Designing a minibinder against a PadR family regulator

Our target is a PadR family transcriptional regulator from an Aquificota bacterium.

Its sequence is: MEVTVGPHGWGYGGGWGKRGEWMALWVLVMVAEGPVHGYEILTRLREAGIPLNPGTLYRTLRTLEAQGLVESRWVMCGGPARRLYRITPQGWAHLRELRDLLQEQKRALEEVMERINKLG

The starting minibinder is: QFSEEELDFDEEEFKDYAEDWLAMREAYKNSEGFKEYAEEALKEIRLAIKQLTKKNPSAKSKFSGLEKEVEKIIEEAQ

The two are predicted to dock like this:
Amino acid sequence: MEVTVGPHGWGYGGGWGKRGEWMALWVLVMVAEGPVHGYEILTRLREAGIPLNPGTLYRTLRTLEAQGLVESRWVMCGGPARRLYRITPQGWAHLRELRDLLQEQKRALEEVMERINKLG
Amino acid sequence: QFSEEELDFDEEEFKDYAEDWLAMREAYKNSEGFKEYAEEALKEIRLAIKQLTKKNPSAKSKFSGLEKEVEKIIEEAQ
């Protein structure tokens, strides 16, 4: 169960383009963790509790690529070529901006939780 | 969340998706979880073909071989 609090509407039902932008953030994070193929991203998303069907993941990756946040190339490793995704400098810059915003939201949440804990 | 708008491919986009999926098969067919991935892809491929066929009836015969190939892959992955 994800609980999000943010001044700019980040989270369920708010601000930041709802499910599409939230899914794109997770996909960008998974790509940033290292060059990956689509199947690996799908597996990692499922393990993180963010179920995404293969077609939606494909479209999300192609959209991120069109925005310049990721890039892909076909890689040949003794078999049919496969598409490998990696984050771009622009993608890293985007993630850093998002991290800064998320850090402010996290600090605010920690303050509220600390005050609740002092009541008990 | 699974919706028709997420699967409303045009034919060119669908071909690219299908080719990308099939290319990954050889690298990952023996990987843990590949069967579940393939089953989800089959559901999408079936829906996409149905939607494409509504727009252009020739799409059914054009893509029926793809559907059967994925079905065979899933059966062999068990």
């Amino acid at each position: 169960m994800e609980v999000t609090v943010g001044p700019h509407g980040w989270g369920y039902g708010g601000g930041w383009g709802k499910r599409g932008e939230w899914m794109a953030l997770w996909v960008l994070v998974m790509v940033a963790e290292g060059p990956v193929h689509g199947y690996e991203i799908l597996t990692r998303l499922r393990e993180a509790g963010i179920p995404l069907n293969p077609g939606t993941l494909y479209r999300t990756l192609r959209t991120l690529e069109a925005q310049g946040l990721v890039e892909s190339r076909w890689v040949m490793c003794g078999g049919p070529a496969r598409r490998l995704y990696r984050i771009t400098p622009q993608g890293w810059a985007h993630l850093r901006e998002l991290r800064d915003l998320l850090q402010e939201q996290k600090r605010a949440l920690e303050e509220v939780m600390e005050r609740i804990n002092k009541l008990g | 969340q699974f919706s028709e708008e997420e699967l409303d491919f045009d034919e060119e986009e669908f071909k690219d998706y299908a080719e990308d999926w099939l290319a990954m098969r050889e690298a990952y067919k023996n990987s843990e979880g590949f069967k579940e991935y393939a089953e989800e892809a089959l559901k999408e491929i079936r829906l996409a073909i149905k939607q494409l066929t509504k727009k252009n009836p020739s799409a059914k015969s054009k893509f029926s071989g793809l559907e059967k190939e994925v079905e065979k892959i899933i059966e062999e992955a068990q």

Every structure and binding effect here comes from computational prediction, not measurement.

We begin with two binder swaps, D to F at position 20 and E to Y at position 44. D20 touches target W74 and forms a salt bridge with R83, while E44 touches target N53 and P54 and hydrogen-bonds to the G55 backbone. With these swaps, predicted binding appears diminished. No reliable complex emerges; losing either polar link could be responsible.

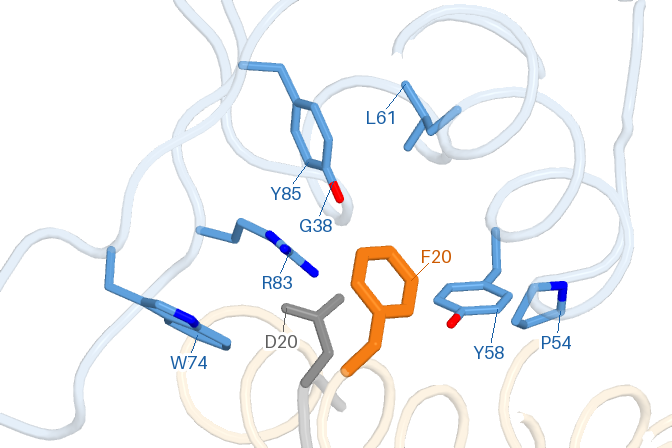
D to F at position 20 near target W74 and R83, with the old side chain gray, the new orange and target residues blue. Each close-up shows one of several predicted models, with close polar atoms joined by dashes; some don't hold up in repeat predictions, and the text doesn't count them.

Next come Y to F at position 37 and E to A at position 44. Binder Y37 rests against target Y39, L42 and P54, and E44 bonds to target G55. This variant is predicted to associate less readily than the starting design. Its placement is uncertain, but both swaps remove hydrogen-bonding groups, which may matter.

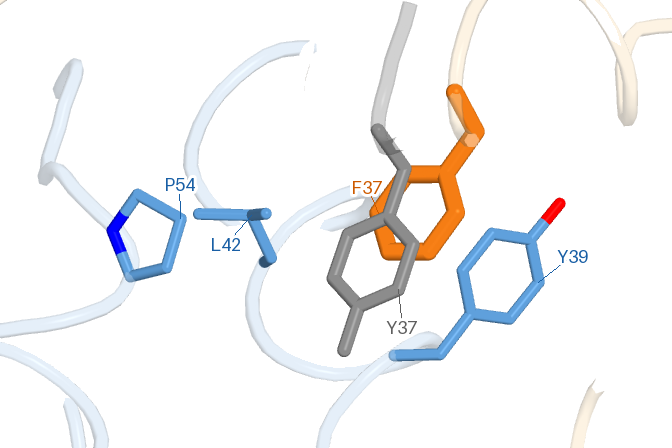
Y to F at position 37, beside target Y39, L42 and P54.

Now take D to E at position 20 and V to M at position 70. Binder D20 meets target W74 and R83; V70, in the fourth helix, has no lasting target contact. Honestly, this looks like a large improvement in predicted binding, and we carry both swaps forward. E20 keeps the salt bridge and adds a hydrogen bond to target Y85. Binder Y17 and Y37 gain hydrogen bonds to the target backbone at G55 and L42, though contacts with target P80 and N53 drop away. Glutamate's extra reach is a plausible cause, since M70 still makes no lasting contact, but the swaps aren't tested separately.

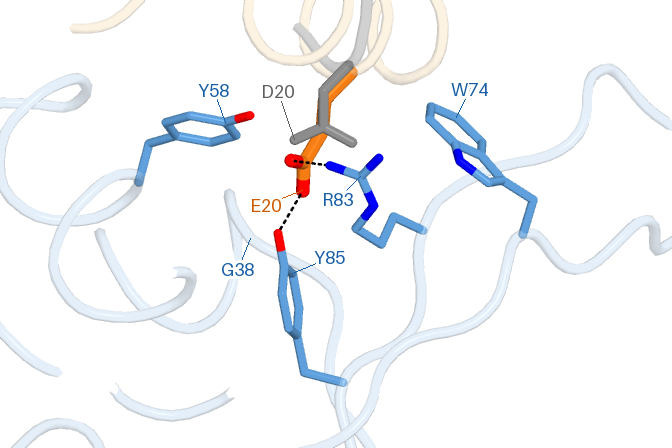
D to E at position 20, with target W74, R83 and Y85.

What about D to N at position 16 with A to L at position 41? Binder D16 hydrogen-bonds to target Y58 and pairs with R83, while A41 sits against target P54. Predicted affinity worsens sharply, leaving no dependable structure. Asparagine gives up the charge, and leucine may crowd the proline.

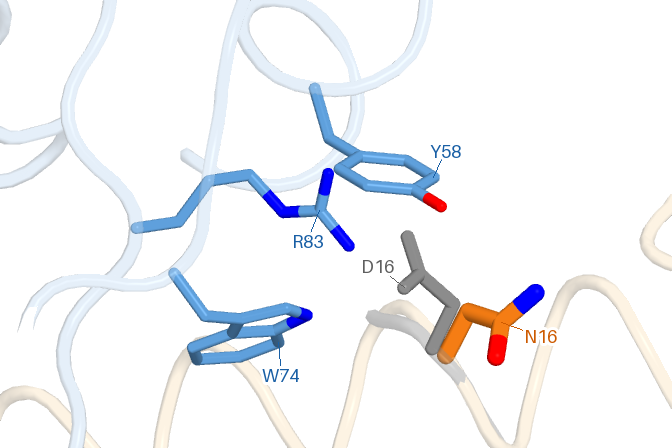
D to N at position 16, near target Y58, W74 and R83.

Consider E to Q at position 20 and Y to W at position 37. Binder E20 holds target R83 and Y85, and Y37 lies against target Y39, L42, R46 and P54. This pair is worth a look, because it greatly impairs modelled binding. The geometry is unresolved, but glutamine cannot form a salt bridge, and tryptophan may fit the tyrosine's site poorly.

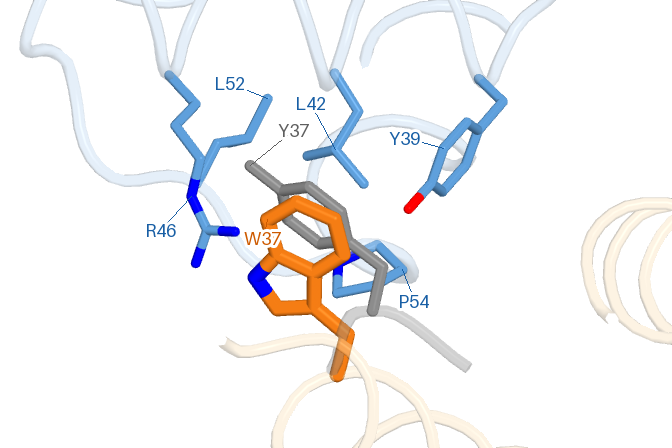
Y to W at position 37, among target Y39, L42, R46 and P54.

We turn to M to L at position 24 and Y to Q at position 37. Both original residues touch target Y39, and Y37 also bonds to the target's L42 backbone. In the prediction, this variant behaves as a badly compromised binder, with no settled position. Leucine's branching or the missing ring could spoil the fit.

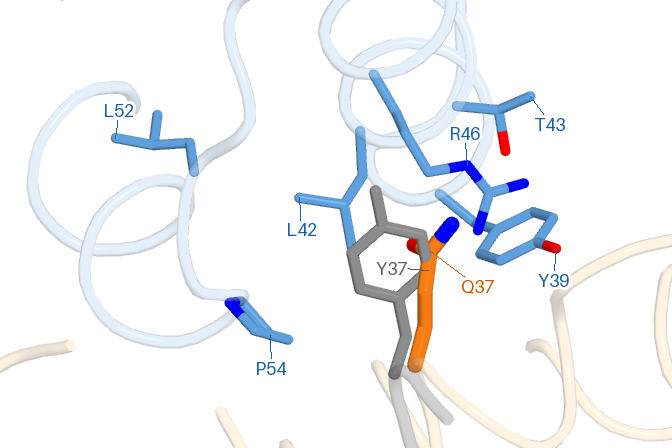
Y to Q at position 37, with target Y39, L42, T43 and R46.

Here are two neighbors, E to Q at position 19 and E to Y at position 20. Binder E19 only grazes target W74, whereas E20 engages target R83 and Y85. With these swaps, computed binding appears greatly diminished. We have no trustworthy contacts, though I suspect the lost charge at position 20.

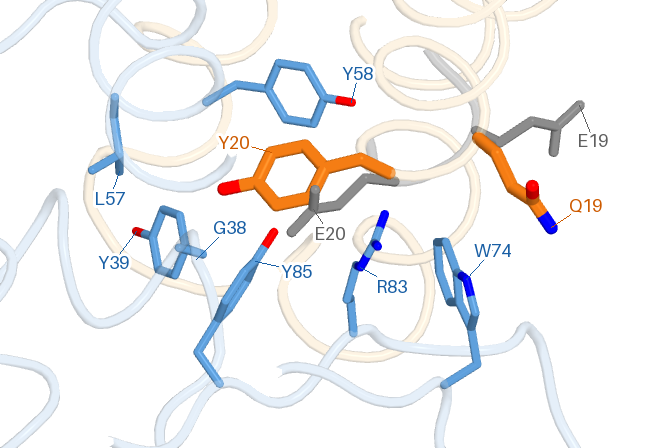
E to Y at position 20 and E to Q at position 19, near target W74, R83 and Y85.

Suppose we combine E to Q at position 20 with M to E at position 24. Binder E20 pairs with target R83, and M24 leans on target Y39. This variant is expected to associate far less readily than the best design so far. It can't be placed reliably. Apparently an acid one helical turn away doesn't replace E20, and it may be costly to bury.

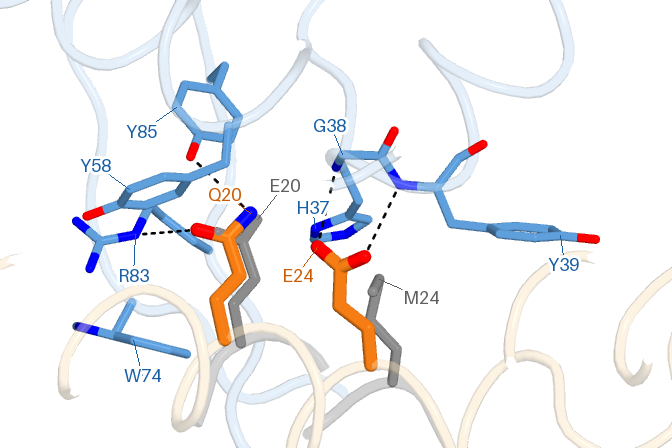
E to Q at position 20 and M to E at position 24, with target Y39, R83 and Y85.

Next are E to F at position 32 and Y to E at position 37. Binder E32, in a loop, makes backbone hydrogen bonds with target Y39 and R46, both of which Y37 also touches. Frankly, the prediction looks like a big step backward. No clear arrangement emerges, but trading a ring for a charge beside target L42 seems unfavorable.

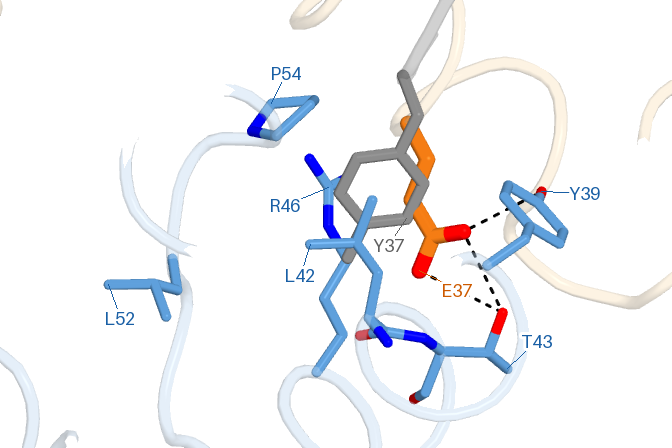
Y to E at position 37, beside target Y39, L42 and R46.

Now we try E to Q at position 13 and Y to L at position 17. Binder E13 has a backbone hydrogen bond with target Y58, and Y17 covers target P54, G55 and Y58. Predicted affinity falls steeply. The bound structure is uncertain; perhaps leucine can't cover that surface as a flat ring does, though the lost charge may contribute.

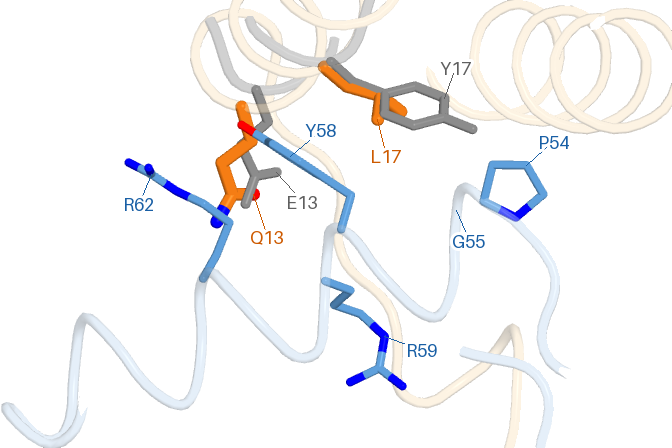
Y to L at position 17 and E to Q at position 13, near target P54, G55, Y58 and R59.

Take Y to F at position 17 with M to F at position 24. Binder Y17 hydrogen-bonds to the target's G55 backbone, and M24 touches target Y39. The pair deserves a look, because it improves predicted binding, and both swaps stay. F17 loses that bond but still covers target P54, G55 and Y58, while F24 reaches target G38, Y39 and R82. Binder L7 and W21 gain contacts with target G55 and Y39 respectively, although binder S31, E32 and Y37 give some up. Broader packing at position 24 may help, as may shedding the hydroxyl at 17; we can't separate them.

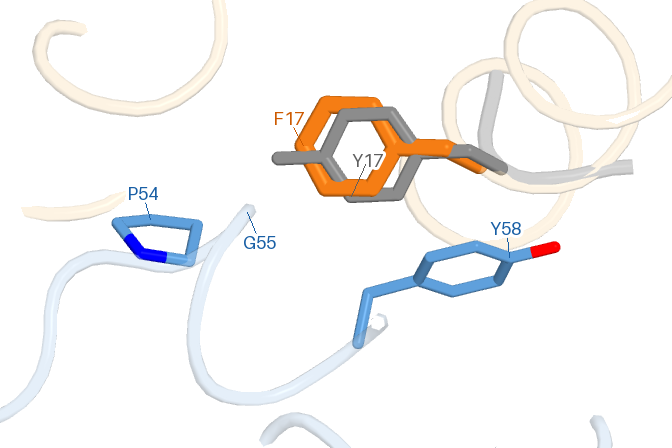
Y to F at position 17, with target P54, G55 and Y58.

From there, we make S to D at position 31 and E to S at position 44. Binder S31 just brushes target Y39, and E44 meets target P54 and G55. This variant behaves as a weaker binder in the model. D31 hydrogen-bonds to target Y39 and S44 keeps the G55 bond, but binder E20 loses target R83 and Y85 and touches W74 instead. That distant loss may outweigh the local gain.

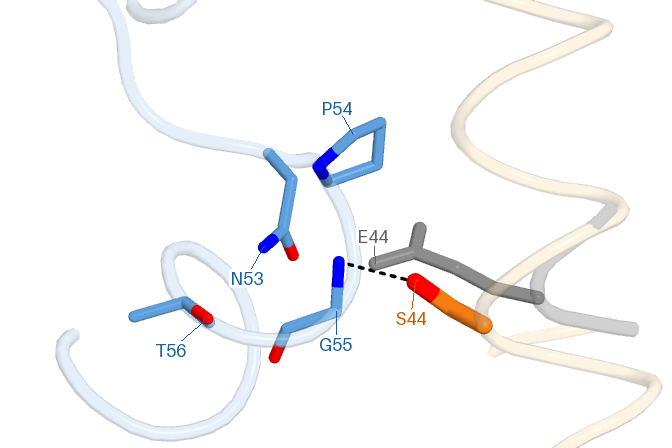
E to S at position 44, beside target N53, P54 and G55.

How about F to V at position 17 and F to M at position 34? Binder F17 spans target P54, G55 and Y58, and F34 rests on target Y39. The variant is predicted to associate much less readily than the best design so far. Without a credible complex, we can only infer that one or both rings supply important packing.

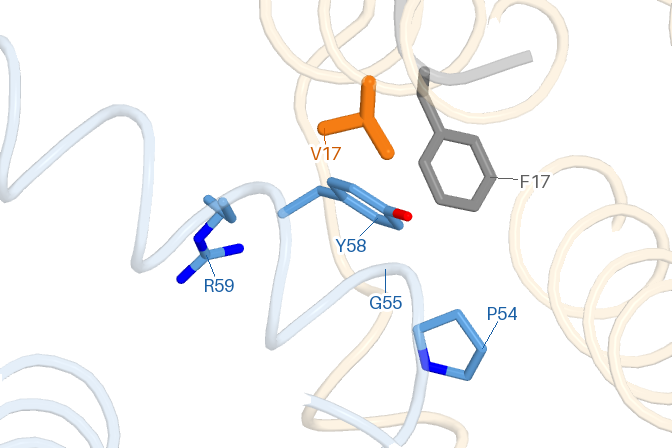
F to V at position 17, near target P54, G55 and Y58.

We move to E to Y at position 19 and E to P at position 40. Binder E19 hardly reaches target W74, while E40 forms a salt bridge with target R46 and touches P54. Honestly, predicted binding takes a large step backward. The new contacts are unknown, but proline removes the charge and may distort the binder's third helix.

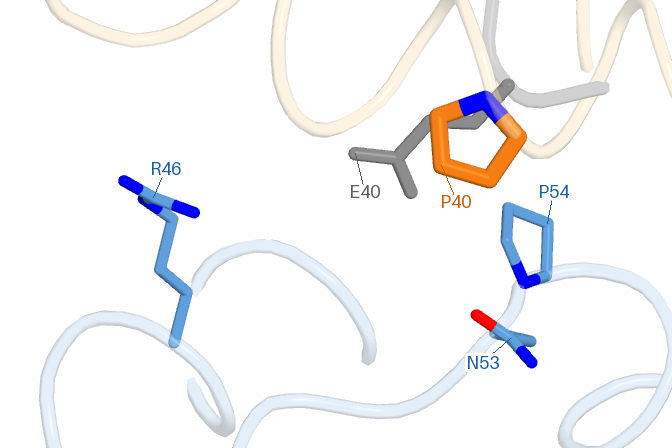
E to P at position 40, with target R46, N53 and P54.

Near the binder's amino terminus, we try L to F at position 7 and D to K at position 8. L7 touches target G55, and D8 makes a backbone hydrogen bond with target R59. Computed affinity worsens greatly. K8 keeps that bond, F7 only skims R59, and binder E13 loses its salt bridge to R59. A lysine near that arginine may be electrostatically unwelcome, though the bulkier ring could also be responsible.

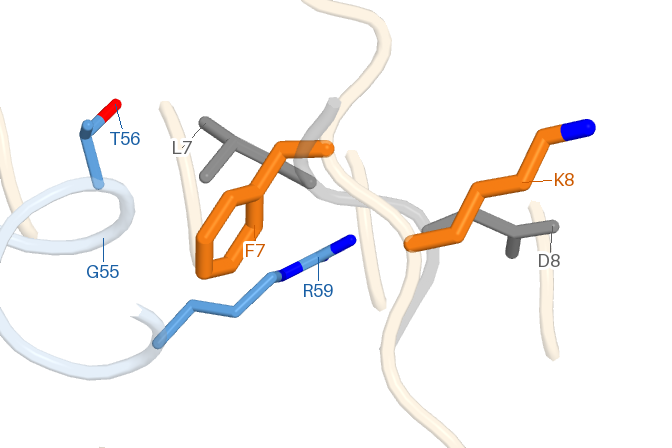
L to F at position 7 and D to K at position 8, near target G55, T56 and R59.

Consider E to R at position 20 with A to R at position 27. Binder E20 pairs with target R83, and A27 nestles against target R82. This one is instructive, because it severely impairs predicted binding. No convincing complex forms, plausibly because both new arginines would face positive charges.

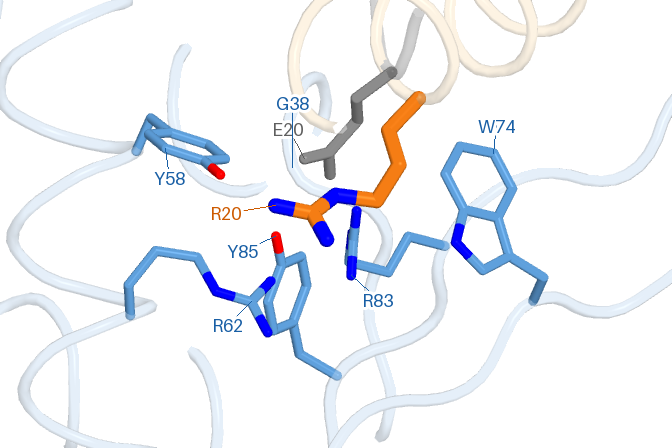
E to R at position 20, overlaid on the earlier design's pose, with target W74, R83 and Y85.

Now pair E to M at position 13 with E to R at position 20. These binder glutamates form salt bridges with target R59 and R83 respectively. The variant behaves as a far poorer binder in the prediction. Its orientation is unclear, but giving up both bridges is a likely cause.

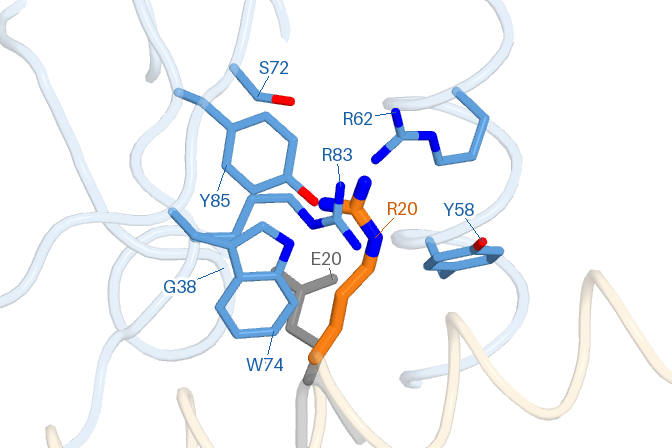
E to R at position 20, laid onto the earlier design's pose, near target R62, R83 and Y85.

The best design overall therefore carries Y to F at position 17, D to E at position 20, M to F at position 24 and V to M at position 70. It is predicted to bind far better than the start, with a confidently modelled interface.

Its sequence is: QFSEEELDFDEEEFKDFAEEWLAFREAYKNSEGFKEYAEEALKEIRLAIKQLTKKNPSAKSKFSGLEKEMEKIIEEAQ

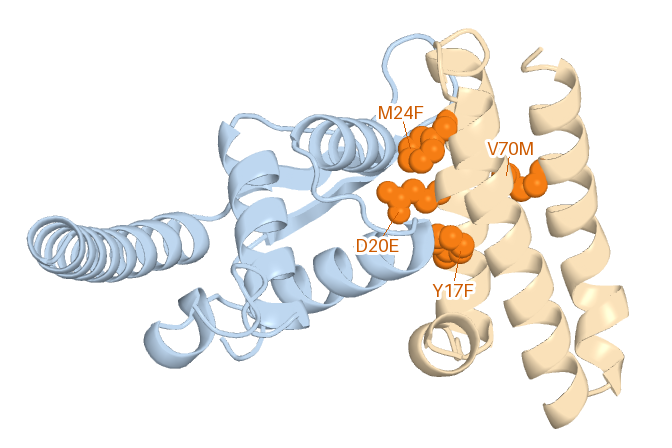
The whole final complex, with the target pale blue, the binder pale orange and the changed side chains as orange spheres.

So what does this target want? The predictions favor acids facing its arginines: binder E13 for target R59, binder D16 and E20 for target R83, and binder E40 for target R46. At position 20 they favor glutamate, which also reaches target Y85. Every variant without an acid there fares worse, although each carries a second swap.

They also favor aromatic rings, with binder F17 over target P54, G55 and Y58, and binder F24, F34 and Y37 around target Y39. No variant replacing Y37 keeps up. Binder W21 and Y28 join that cluster, though neither is varied. Small alanines at binder positions 27 and 41 sit against target R82 and P54, and binder E44 hydrogen-bonds to the target's G55 backbone.

Remembering that the swaps come in pairs, the predictions argue against positive charges near the target's arginines, nonaromatic replacements for those rings, bulk at those alanines, and proline within the third helix. They favor judging the whole interface, since a new hydrogen bond in one place can come with a lost salt bridge in another.